The target is the protein component of Helicobacter ribonuclease P.

Target sequence: MGALKVDSLKNKREFDCIFRNGSRFDTPYFSLYILLPKQLTPKISQKAFRIYQDIQSRKADVYLGLSVSKKIGCAPKRNLYKRRMRALCQDKSFKGLCLVFVPKIGIKDLSYADFATMCQKALKYTYKKSQNIASRVYA

Starting binder: FLEEKLEVINQIVVGLARGLTPEGLEEMLAEQEKRMRAKGYSDEQIEQFKKQMRKIFELYKELVKKANASQ

Modelled complex:
């Protein structure tokens, strides 16, 4: 079975597009921003959609931004958290999405299993929130 | 029914960002129809679903036009 192609967000404009237009899921251990394609409704700015077109021109399965402060820990620890997030993006539930991952200092106390569970909760929360928006716009 | 809508809307938006054509949309809807039949949806439910997805496709095409016109 083929692995998903996970690509990086390339610049500030792409990160800002996700920060501004995605849903934020916040925990004591990290923040995760998730942009579902459907959140780019016809009422969103043309500039935002143009940035999204640029992202999608790279034709990856998932687009991931990693915003890891040096305050999080030493380089090996920071790289561990990055690897865990990249590994999680292989789960097919993230296909088609744009994400930004922002760990907090408390992440050092979070197991991979709990991390993965929380990210799945973030995804479910984001879809639930977007259902309310979609029913109001497309009904 | 709502889960199917959200999944296909995501596919439409990604597709339009990548140049999805009306023919491509119909192929996408045909594949989704197969999955909906396997889940036991009626012909009427499937046709209503496809009509809704075509409306959404047309709505998002306006966003693509505006984004391209802003150059």
């Amino acid at each position: 079975m083929g692995a998903l192609k996970v690509d990086s967000l390339k610049n500030k404009r792409e990160f800002d597009c996700i920060f501004r237009n995605g849903s934020r899921f916040d925990t004591p251990y990290f923040s995760l921003y998730i942009l579902l394609p459907k959140q780019l409704t016809p009422k969103i700015s043309q500039k935002a959609f143009r940035i999204y077109q640029d992202i999608q021109s790279r034709k990856a399965d998932v687009y991931l931004g990693l915003s890891v402060s040096k305050k999080i820990g030493c380089a090996p620890k920071r790289n561990l958290y990055k690897r865990r997030m990249r590994a999680l993006c292989q789960d097919k539930s993230f296909k088609g999405l744009c994400l930004v991952f922002v760990p907090k200092i408390g992440i050092k106390d979070l197991s991979y299993a709990d991390f993965a569970t929380m990210c799945q909760k973030a995804l479910k929360y984001t879809y639930k929130k977007s259902q309310n928006i979609a029913s109001r716009v497309y009904a | 029914f709502l889960e199917e809508k959200l999944e296909v809307i995501n596919q439409i938006v990604v597709g339009l960002a990548r140049g999805l054509t009306p023919e491509g949309l119909e192929e996408m809807l045909a594949e989704q129809e197969k999955r909906m039949r396997a889940k036991g949806y009626s012909d009427e439910q499937i046709e209503q679903f496809k009509k809704q997805m075509r409306k959404i496709f047309e709505l998002y095409k306006e966003l693509v036009k505006k984004a391209n016109a802003s150059q």

All structures and binding effects here are inferred by computation, and none has been measured.

## Arg18 and Tyr60

What does Arg18Gln/Tyr60Arg do to the starting binder?

It brings a large predicted loss. In the starting design, Arg18 on helix 1 hydrogen-bonds to target Gln56 and Ala60, while Tyr60 on helix 3 lies against target Leu40, Thr41, Pro42 and Tyr138. The mutant cannot be placed reliably. Glutamine's shorter reach, the missing ring or both could be responsible.

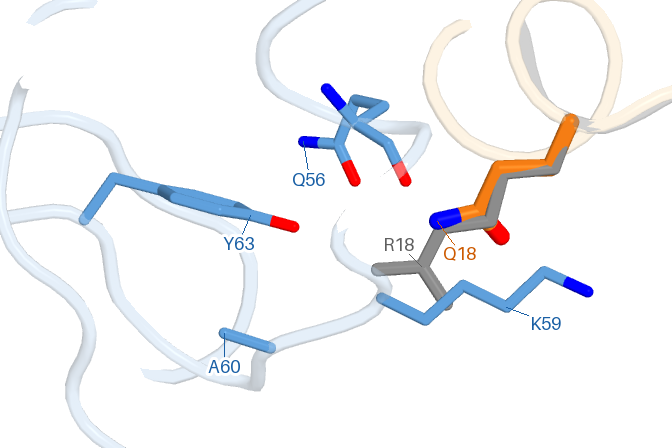
Arg18Gln on the earlier pose near target Gln56, Lys59 and Ala60, with the old side chain gray, the new one orange and target residues blue. The close-ups each come from a single predicted structure, whose polar contacts are dashed; only those that persist from model to model count as bonds in the text.

## Ala17

How does Ala17Val compare with the incumbent, the best design so far?

It is predicted to weaken binding. Valine meets the same target residues as alanine, Tyr52, Gln53 and Gln56, but contacts shift along helix 1, and binder Ile9 loses target Tyr138. The branched side chain may be too bulky for a snug site.

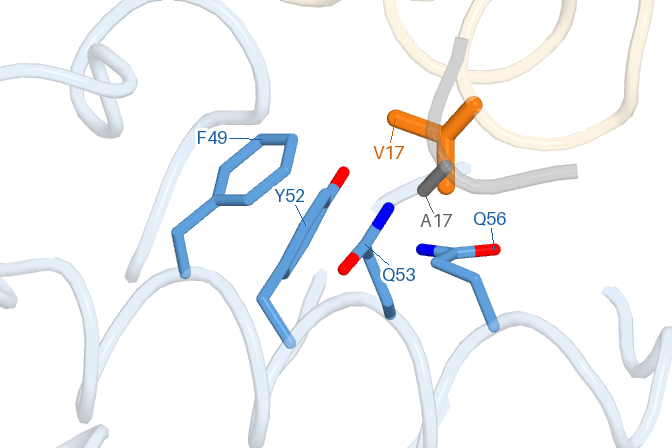
Ala17Val beside target Tyr52, Gln53 and Gln56.

## Val13 and Ala17

What happens with Val13Ala/Ala17Ser?

Predicted binding falls sharply, and no dependable pose emerges. Shrinking Val13 probably removes nonpolar contact with target Pro37 and Leu40, while serine adds a hydroxyl where a methyl sat against target Tyr52. Their effects cannot be separated.

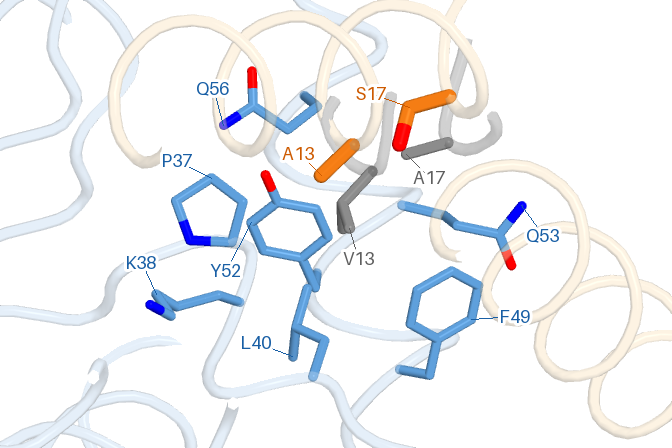
Val13Ala/Ala17Ser with target Pro37, Leu40, Tyr52 and Gln56.

## Val13 and Arg18

How does Val13Thr/Arg18Glu fare?

This mutant is predicted to impair binding severely, and its position is uncertain. Threonine keeps valine's shape but brings polarity to target Pro37 and Leu40. Glutamate cannot donate arginine's hydrogen bonds to the target backbone. Either could be costly.

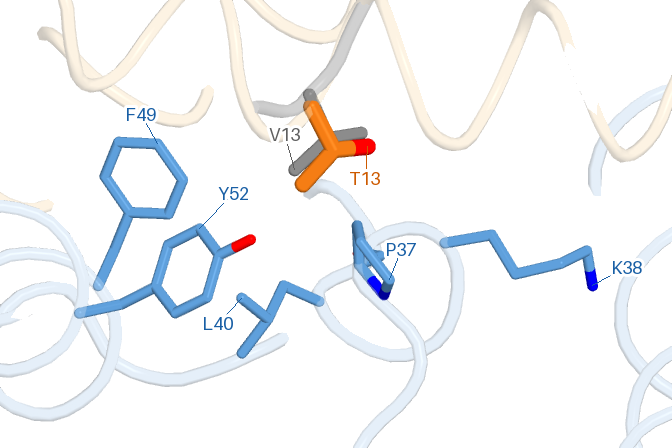
Val13Thr on the earlier pose, near target Pro37 and Leu40.

## Leu63

Does Leu63Met, on helix 3, make a difference?

Predicted binding is essentially unchanged, and the incumbent stays. Leucine touches target Ile44 and Phe49, whereas methionine keeps Phe49 and exchanges Ile44 for Leu40 and Pro42. This nonpolar patch seems to accept either side chain.

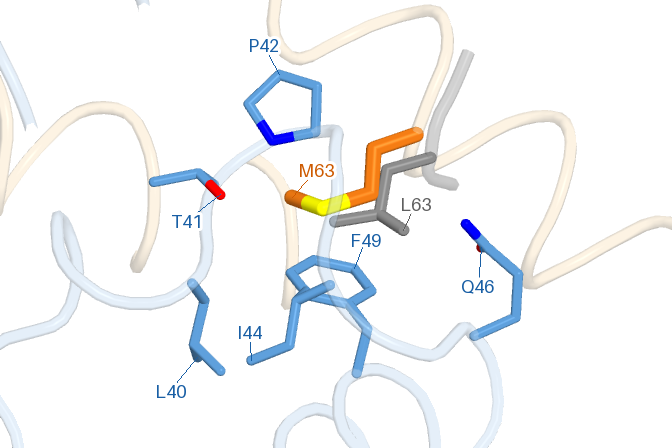
Leu63Met among target Leu40, Pro42, Ile44 and Phe49.

## Leu6 and Arg18

What comes of Leu6Lys/Arg18Ser?

The result is a large predicted loss, with no trustworthy binding arrangement. Leu6 rests against target Lys38 and Gln131, so a lysine there may face charge repulsion. Serine is probably too short to reach Arg18's partners. Neither swap can be blamed alone.

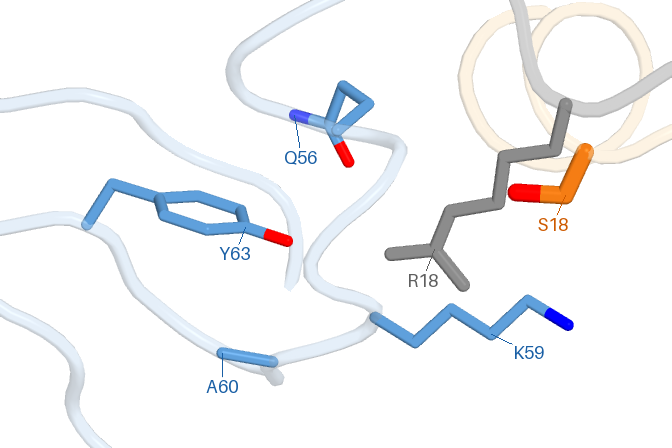
Arg18Ser near target Gln56, Lys59 and Ala60.

## Leu6 and Gln71

What is the effect of Leu6Ala/Gln71Asp?

It yields a predicted gain and becomes the incumbent. Ala6 touches target Tyr127 in place of Lys38 and Gln131. At the binder's tail, Gln71 only grazes target Arg50, whereas aspartate forms a salt bridge with it. Either a closer helix fit or the charge pair might outweigh the lost hydrogen bond between binder Tyr60 and target Leu40.

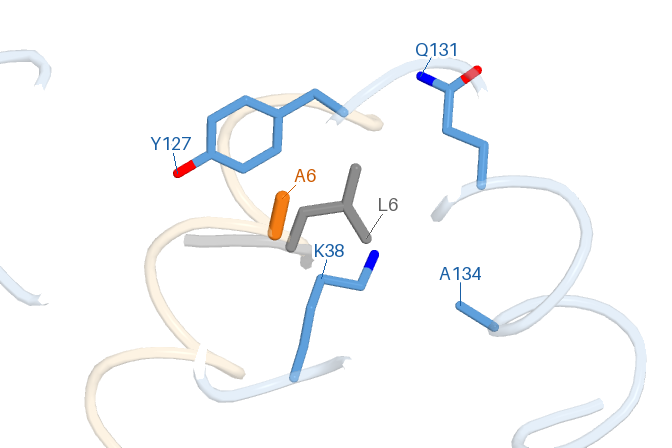
Leu6Ala with target Lys38, Tyr127 and Gln131.

## Val14 and Asp71

Where does Val14Ile/Asp71Gln lead?

It is predicted to strengthen binding and takes over as incumbent. Isoleucine keeps valine's contacts with target Pro37 and Gln56 and also reaches Gly96, plausibly filling spare room. Restoring Gln71 gives up the salt bridge to target Arg50, so that pairing appears dispensable. Ala6 and Ile14 carry forward.

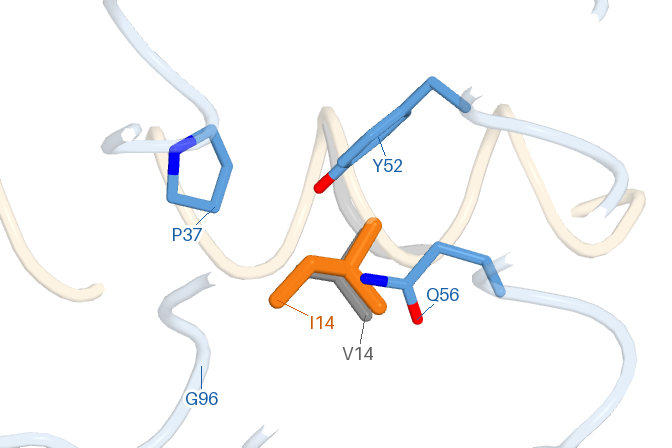
Val14Ile beside target Pro37, Gln56 and Gly96.

## Tyr60 and Ser70

What follows from Tyr60Ala/Ser70Asp?

A steep predicted loss follows, and the pose is unresolved. Alanine removes both the ring covering target Leu40, Thr41, Pro42 and Tyr138 and the hydrogen-bonding hydroxyl. Ser70 only brushes target Gln46 and Arg50, making the tyrosine the likelier cause, though this mutant does not isolate it.

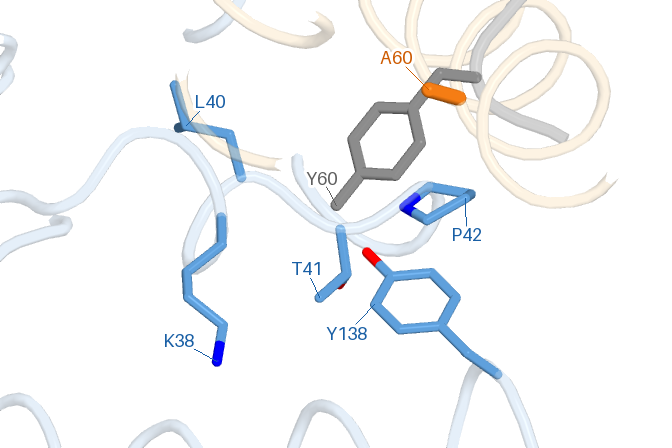
Tyr60Ala on the earlier pose, near target Leu40, Pro42 and Tyr138.

## Asn10

How does the binder respond to Asn10Tyr?

This single swap is predicted to weaken binding greatly, leaving no credible placement. Asn10 sits against target Pro37 and Lys38 and hydrogen-bonds to the Lys38 backbone and to Tyr127. A bulky ring probably cannot fit there or reproduce the small amide's bonds.

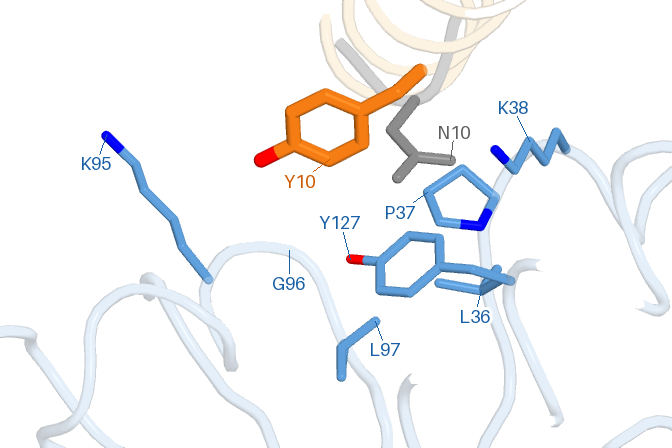
Asn10Tyr near target Pro37, Lys38 and Tyr127.

## Ala6 and Ala17

What does Ala6Gly/Ala17Lys bring?

Predicted binding drops heavily, and the complex is poorly defined. Glycine removes the methyl touching target Lys38 and Tyr127 and may loosen helix 1. Lysine introduces length and charge beside target Tyr52, Gln53 and Gln56, where even valine was unfavorable. Both could contribute.

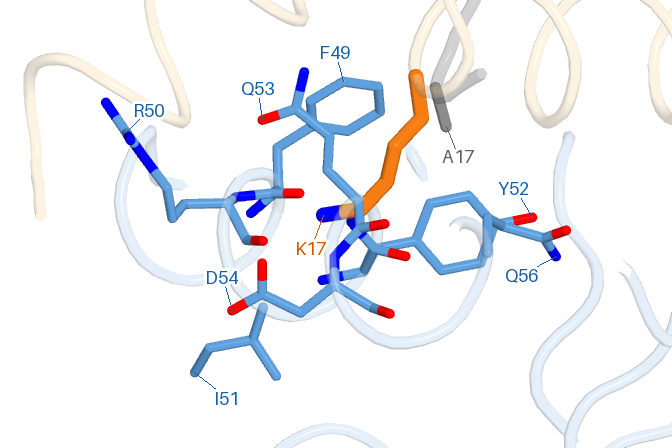
Ala17Lys on the earlier pose, near target Tyr52, Gln53 and Gln56.

## Binder Phe49

Does Phe49Leu, on the binder's helix 3, matter?

It produces a large predicted gain and becomes the incumbent. Neither side chain makes lasting contact with the target. Elsewhere, binder Leu63 picks up target Gln46 and binder Val13 loses target Leu40, which hardly explains the gain. Leucine may let the binder's helices fit together better.

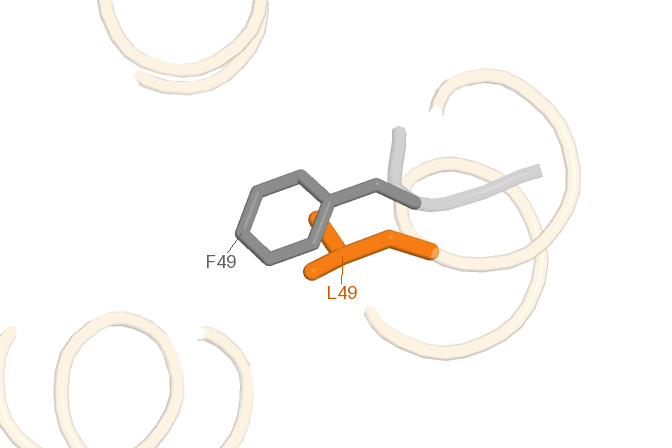
Binder Phe49Leu, with no target residue close enough to draw.

## Leu63 and Ala67

What results from Leu63Phe/Ala67Gly?

The pair is predicted to impair binding substantially. Leu63 and Ala67 both touch target Phe49, and neither replacement does, although Phe63 gains a backbone hydrogen bond to target Gln46. Binder Leu59, Lys66 and Asn68 also lose contacts. Added bulk at one site and flexibility at the other may unseat helix 3.

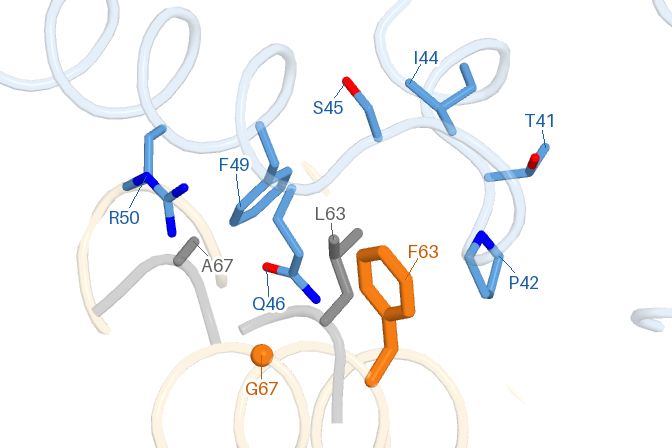
Leu63Phe/Ala67Gly with target Pro42, Ile44, Gln46 and Phe49.

## Val64 and Ala67

How does Val64Ile/Ala67Tyr turn out?

It gives a large predicted loss. Ile64 keeps target Phe49 and adds Ile44, but Tyr67 leaves Phe49 for Ser45 and Gln46. Binder Tyr60 loses target Leu40, hydrogen bond included, and binder Leu59 loses target Pro42. The combined bulk may displace the helix despite the new contacts.

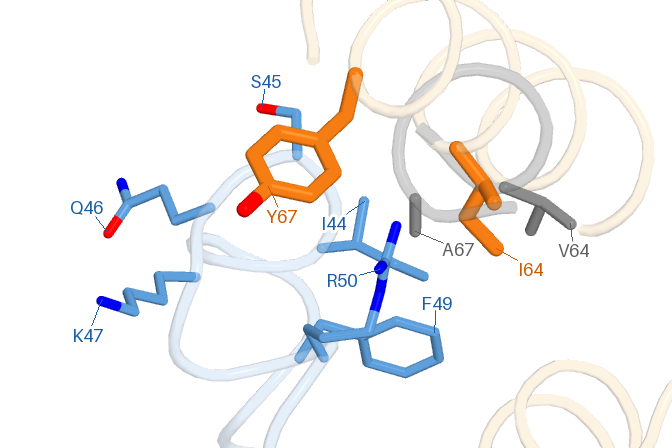
Val64Ile/Ala67Tyr near target Ile44, Gln46 and Phe49, with the old binder laid onto the new pose.

## Lys5 and Glu7

What changes with Lys5Glu/Glu7Val?

The mutant is predicted to weaken binding considerably. Both positions previously had little or no target contact; now Glu5 forms a salt bridge with target Lys38 and Val7 touches target Lys95. However, the binder shifts, and its Asn10 loses the hydrogen bonds to target Lys38 and Tyr127, which probably matter more.

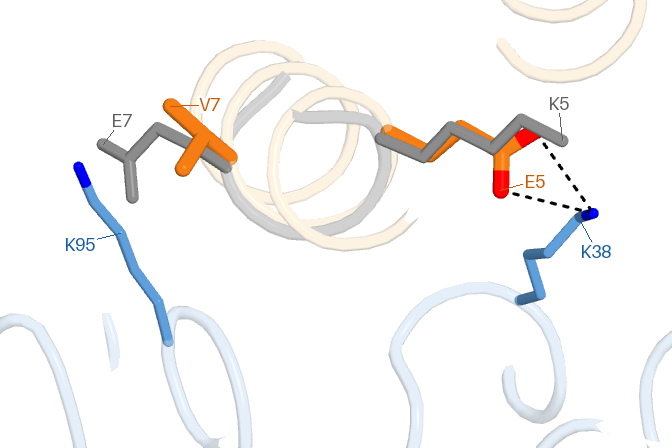
Lys5Glu/Glu7Val near target Lys38 and Lys95, with the old binder laid onto the new pose.

## Lys55

What does Lys55Arg do on helix 3?

It leaves predicted binding about level, so the incumbent remains. Lysine has no stable target contact, while arginine hydrogen-bonds to the backbone of target Tyr138 and Ala139. Bonds at this probably exposed chain end may offer little advantage over bonds to water.

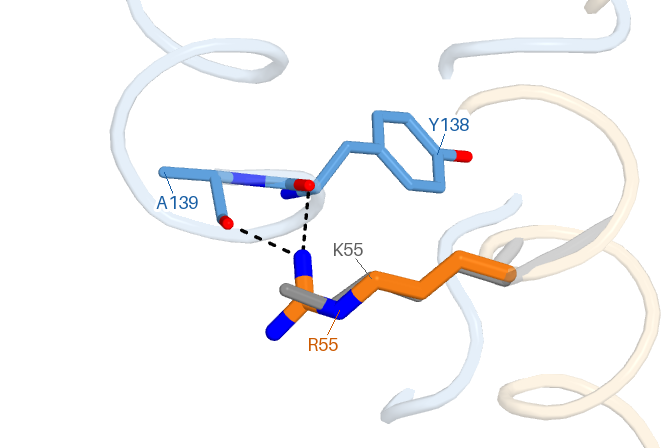
Lys55Arg beside target Tyr138 and Ala139.

## What the target wants

The best design carries Leu6Ala/Val14Ile/Phe49Leu. It has a confidently modelled interface and a large predicted gain over the start.

Final binder: FLEEKAEVINQIVIGLARGLTPEGLEEMLAEQEKRMRAKGYSDEQIEQLKKQMRKIFELYKELVKKANASQ

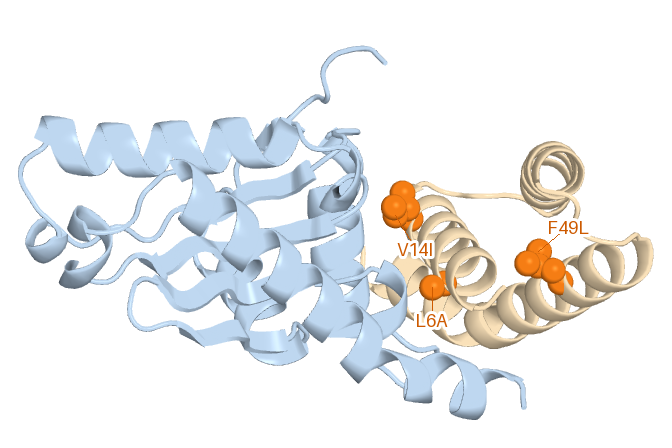
The final complex, with the target pale blue, the binder pale orange and side chains that differ from the start as orange spheres.

On binder helix 1, the predictions favor small side chains at Ala6, facing target Tyr127, and Ala17, facing target Tyr52, Gln53 and Gln56. They favor branched nonpolar Val13 and Ile14 at target Pro37, a compact amide at Asn10 bonding to target Lys38 and Tyr127, and the long hydrogen-bond donor Arg18 at target Gln56 and Ala60.

On helix 3, they favor aromatic Tyr60 over target Leu40 to Pro42, with leucine or methionine at 63 and compact Val64 and Ala67 around target Phe49. Away from the interface, binder position 49 does better with leucine than phenylalanine. Of these preferences, only those at 10, 17, 49 and 63 rest on single swaps; the others are inferred from pairs.

The predictions argue against enlarging binder Asn10 or Ala17 and, less directly, against replacing Arg18 or Tyr60, introducing helical glycines or crowding target Phe49. Extra salt bridges and hydrogen bonds at the rim offer no dependable predicted benefit, especially when central contacts are lost.